The binder covered a broad surface of a DUF551 domain-containing protein from Morganella, spanning aromatic and acidic side chains on a helical face, several exposed loops and parts of neighboring strands. The starting design, a 75-residue minibinder, lay across this surface with two helices and the long loop between them.

Target sequence: MQNRISHIEPQRDEYGFWSHPEIPAMEAPDEVKAWLNENNLEYGRTNLEDDLNSDDPAWVAYFENGNPDCSLWQPTPPAGDGWIMAWITDTDDGPACVWVRYKD

Starting binder sequence: GKLTKEQKKAVVKAVRRRLVPIFFPDVPPLYGPDEDDGERPYRLPGASPEARRAYAEVFQEEVQEEMAELARELA

In silico complex, binder last:
């Protein structure tokens, strides 16, 4: 079990991607599931393609202009309080933001 | 003709799916907890700046070419 994860303002790179420095590198879904359970965390995900209207500049940049840059996107956290941004990365469905929240 | 939102997303996802393995074969994935068996790698955060720039140039060119071609076919 690691120390309680802090809320940190993202230091997004020039393409808008970022990962939380207190969250360990995990290379498999089972590792992520185990880590969530060990730390009593729940998981949320926001996809840029669904979070923004197709006329939003960030949506247009990625899905219309083919610019793999999501820096204009401010991901919407899931419903409820206490969500900590875990990472912003590119995926098969385009840019995604992963969130974690303590169950306690 | 004009492309729908779903056609634009489909073009981008297809180009991405083809190019990512070519440009980032060695970048470890960053999986979410509900991913199936490594079929959706999150490769870009670990990539070198040079590889990301090269990818960005080819990705943009290919997306624009594919969208223009599809628009002509629908016109």

Nothing was measured in the laboratory: every structure was computed, and every effect was judged from the predicted interface. Each trial mutated the binder and was compared with the working design, the best found up to that point.

Trial 1 made K5R in the first helix, where the lysine rested against target S54 and W59. Per the model, binding moved downward. The arginine kept W59 and formed salt bridges with target E49 and D50, but binder K13 lost its own bridge to E49 and binder K9 left W59. The new ion pairs may have come at the expense of neighboring contacts.

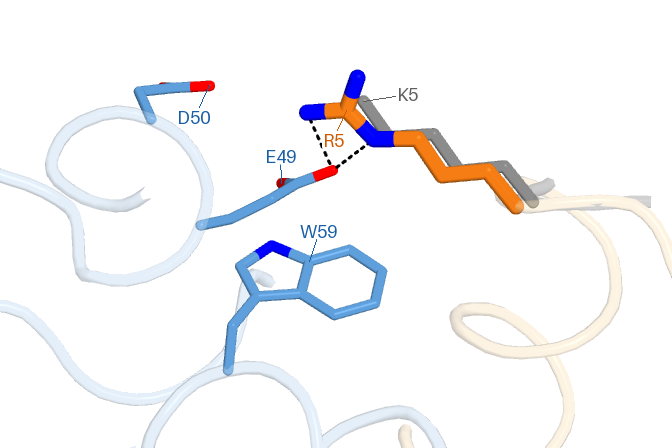
K5R with target E49, D50 and W59, the old binder laid onto the new pose; old side chains are gray, new ones orange and target residues blue. Dashes in these pictures mark polar contacts in a single prediction; the discussion ignores those that don't recur across predictions.

Trial 2 combined R53I+V63H in the second helix. R53 only grazed target Y15, while V63 lay against target G66. The variant was predicted to bind about equally well and was not kept. I53 remained peripheral, and H63 added a hydrogen bond to the backbone of target F63 and contact with N65. Binder M67 lost touch with target E64, so gains and losses may have cancelled.

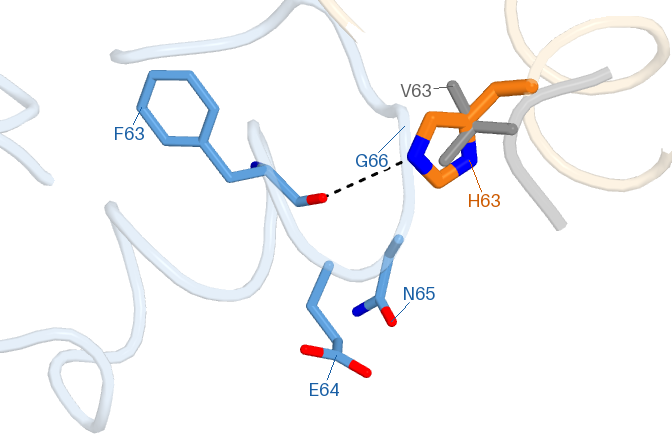
V63H with target F63, E64, N65 and G66.

Trial 3 introduced K8W in the first helix, replacing a lysine that formed a salt bridge with target E64. In the prediction, the mutation disfavored complex formation. The tryptophan touched target W59 and E64 but could not form the ion pair, while binder K5 lost target S54 and binder K9 lost W59. The bulky ring may have unsettled its neighbors.

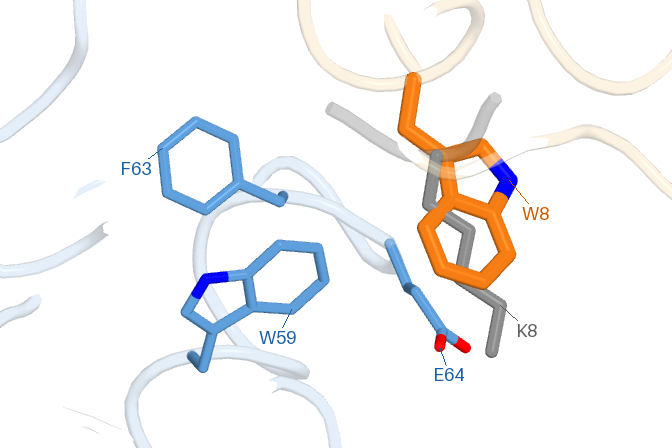
K8W with target W59, F63 and E64.

Trial 4 paired K9Y+P33W. In the first helix, K9 bridged to target E49 and lay along W59 and F63; in the loop, P33 nestled among target V32, K33, L36 and Y43. According to the structural model, binding decreased sharply. The variant could not be placed on the target with confidence, leaving no new contacts to interpret. Losing the charge or crowding the proline's site could have been responsible, but the two mutations were not separated.

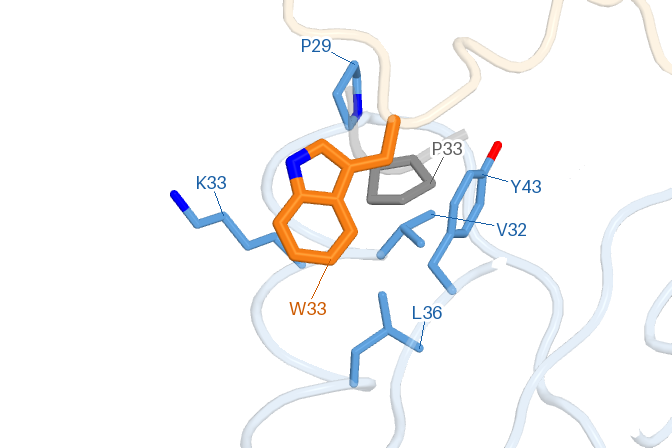
P33W with target P29, V32, K33, L36 and Y43.

Trial 5 tested K13R, at a first-helix lysine that paired with target E49 and touched D93. Swapped into the working design, it left predicted binding essentially unaltered, and the lysine stayed. The arginine bridged to target D93 and touched D92, apparently exchanging one acidic partner for another.

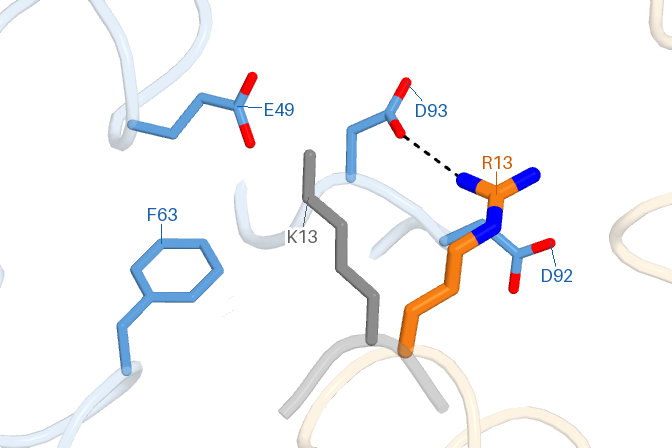
K13R with target E49, F63, D92 and D93.

Trial 6 made G32L in the loop, where the glycine had only fleeting contact with target P29, V32 and Y43. Modelled binding moved upward, and the variant became the working design. The leucine settled against target R45, W87 and V98, and binder D34 gained a hydrogen bond to target Y43. A hydrophobic side chain probably covered strand surface that glycine had left open, and it may also have steadied the loop.

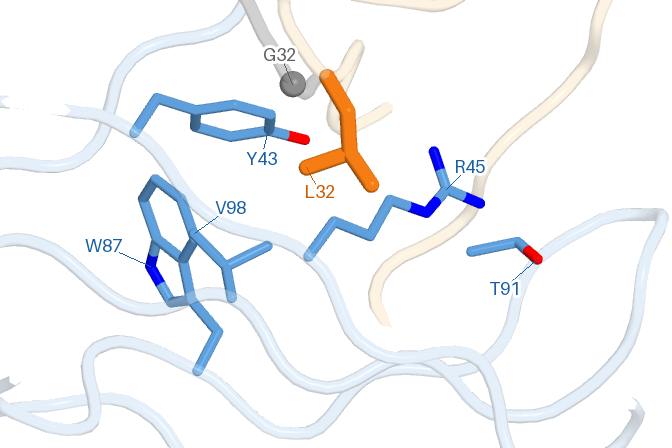
G32L with target Y43, R45, W87, T91 and V98.

Trial 7 returned to the first helix with K8Y. The lysine now touched target W59 as well as bridging to E64. The variant was expected to bind about as well as the working design and was set aside. The tyrosine met target W59, F63 and E64, while binder K2 picked up a salt bridge to E64. That substitute ion pair, together with the smaller ring, might explain why tyrosine was tolerated where tryptophan had not been.

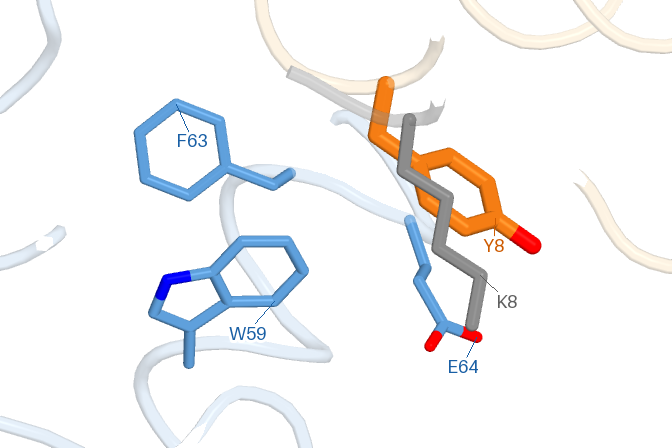
K8Y with target W59, F63 and E64.

Trial 8 changed adjacent loop residues with L44P+P45F. Both touched target F17, and L44 also reached D90. The pair was predicted to favor complex formation and was carried forward. P44 kept F17, while F45 spread across target F17, W18, S19 and T89. The broader contact of the aromatic ring was a plausible cause, but moving the proline could also have reshaped the loop, and neither mutation was tried alone.

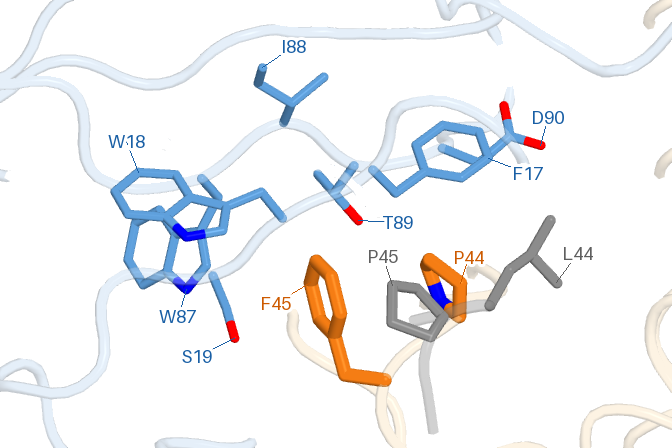
L44P+P45F with target F17, W18, S19, W87, I88, T89 and D90.

Trial 9 introduced R16I in the first helix. The arginine formed salt bridges with target D90 and D92 and a hydrogen bond to the backbone of T91. According to the structural model, the mutation increased binding, and it joined the working design. The isoleucine lay against target Y62 and D92, while binder K13 regained its bridge to target E49 and binder R17 paired with target D93. Burying a charge carries a desolvation cost, so a nonpolar residue may have suited this spot while its neighbors served the acids.

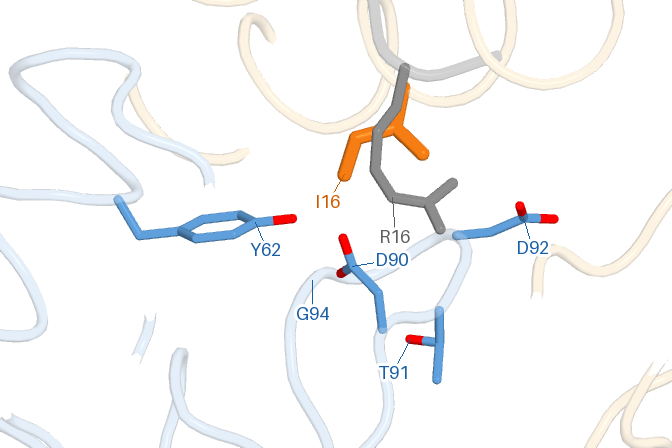
R16I with target Y62, D90, T91, D92 and G94.

Trial 10 made E35D, shortening a loop residue that formed a salt bridge with target R45. Placed in the working design, the change made no appreciable difference to computed binding and was not adopted. The aspartate kept the bridge, suggesting that either length of acid could reach.

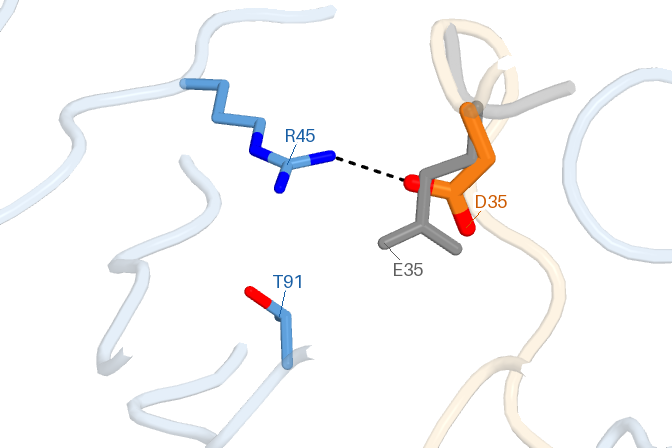
E35D with target R45 and T91.

Trial 11 tested Y31E in the loop, where the tyrosine lay across target E27, A28 and P29. Per the model, binding declined. The glutamate retained only P29, and binder D34 lost its polar links to target Y43 and R45. The ring had probably supported this stretch of loop, whereas an acid offered less surface and brought a like charge toward target E27.

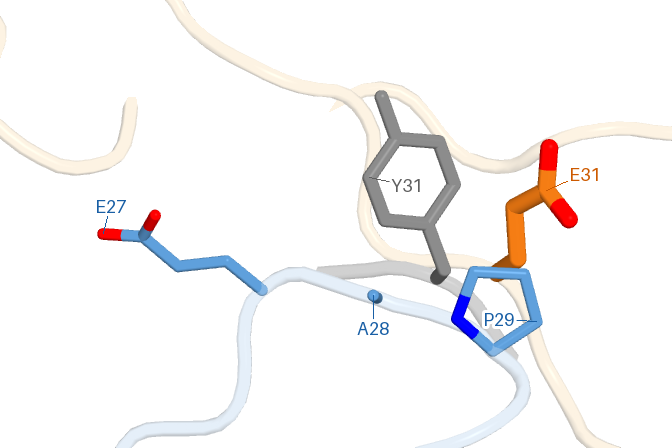
Y31E with target E27, A28 and P29.

Trial 12 made P28K, at a loop proline touching target E27. The variant was predicted to bind about equally well, so the proline remained. The lysine formed a salt bridge with E27, but binder I16 lost target Y62 and binder R17 lost D92 and D93. Those losses may have offset the new ion pair.

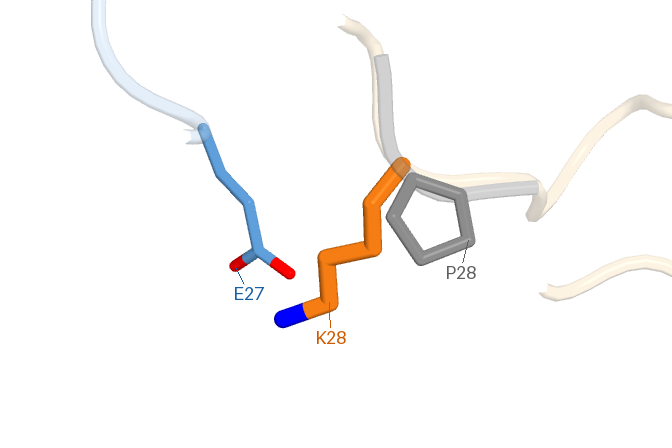
P28K with target E27.

Trial 13 introduced M67K in the second helix, where the methionine now just brushed target F63 and E64. The mutation left modelled complex formation unaffected and was not retained. The lysine both bridged to E64 and hydrogen-bonded to its backbone. Such bonds at the rim of an interface compete with water, which may explain the lack of benefit.

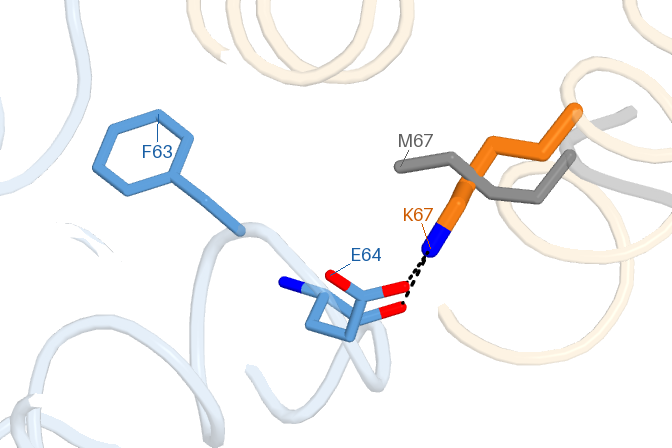
M67K with target F63 and E64.

Trial 14 combined K8Y+R43P. K8 still touched target W59 and bridged to E64, while R43, in the loop, made only marginal contact with target T89 and D90. According to the structural model, the pair decreased binding. Y8 again met target W59, F63 and E64, P43 had no lasting partner, and binder I16 lost target Y62. The earlier tolerance of K8Y cast suspicion on the proline, but the working design had since changed, so the cause remained uncertain.

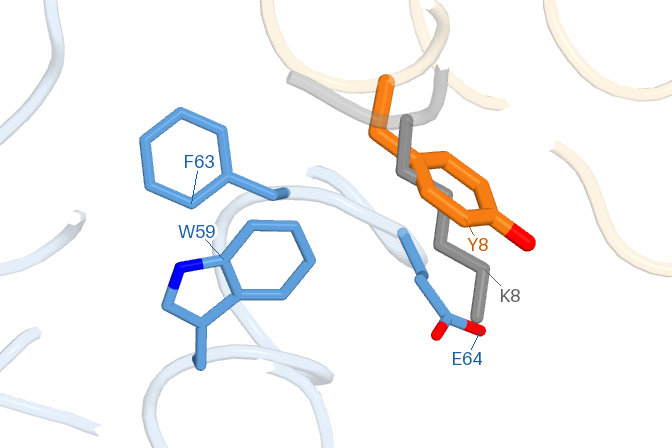
K8Y with target W59, F63 and E64.

Trial 15 paired V12A+P41Y. V12, in the first helix, sat against target Y62 and F63; P41, in the loop, had no consistent target contact. Swapped into the working design, the mutations impaired predicted binding. Y41 reached target R45, T91, A96 and V98, but A12 kept only F63, and binder Y31 lost target E27 and A28. A thinner helix contact, a displaced loop or both could have outweighed the tyrosine's new contacts.

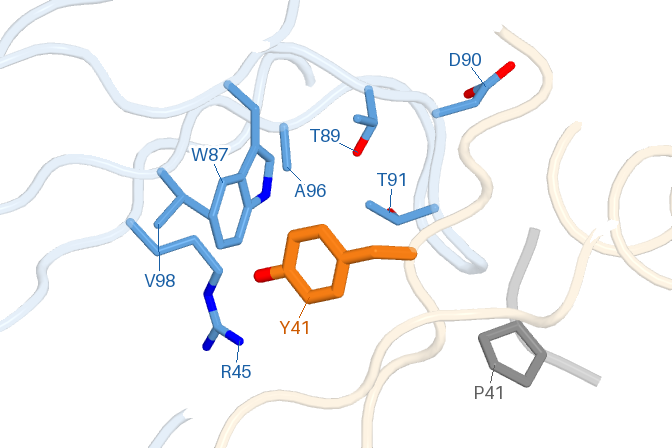
P41Y with target R45, W87, T89, D90, T91, A96 and V98, the old binder laid onto the new pose.

Trial 16 made Q64D in the second helix, where the glutamine hydrogen-bonded to the backbone of target N65. Per the model, binding fell steeply, and the mutation was discarded. The aspartate scarcely reached N65, and distant contacts went too, including binder P44 with target F17. A shorter side chain unable to donate a hydrogen bond, carrying negative charge toward an acidic surface, probably disturbed the wider fit.

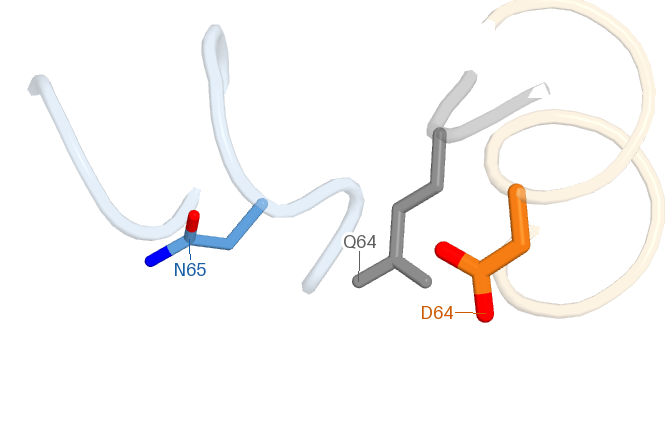
Q64D with target N65.

The best design overall carried R16I+G32L+L44P+P45F. It had a confidently modelled interface and was predicted to bind far better than the starting design.

Final binder sequence: GKLTKEQKKAVVKAVIRRLVPIFFPDVPPLYLPDEDDGERPYRPFGASPEARRAYAEVFQEEVQEEMAELARELA

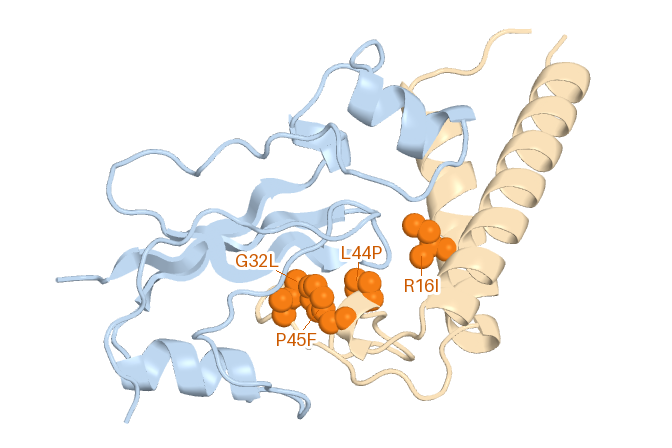
The whole final complex, with the target pale blue, the binder pale orange and the side chains that differ from the start as orange spheres.

The predictions favored nonpolar contacts framed by well-placed charges. On the binder's first helix, that meant V12 and I16 against the target's Y62 and F63 patch, with K5, K8, K9, K13 and R17 lining the surface around target W59 and its nearby acids. In the loop, they favored an aromatic ring at position 31 over target E27 to P29, leucine at 32 beside target V98, and the P44 and F45 pair at target F17, with P33 retained and acids at 34 and 35 facing target R45. On the second helix, Y55 and F59 covered target P68, and position 64 favored glutamine, which could hydrogen-bond to the backbone of target N65.

The predictions argued against acids at binder positions 31 and 64, arginine at 5 or 16, tryptophan at 8, and the combinations K9Y+P33W, K8Y+R43P and V12A+P41Y. Extra salt bridges at the rim brought no predicted gain, whereas each accepted step placed a hydrophobic side chain against the target while preserving most of the surrounding contacts.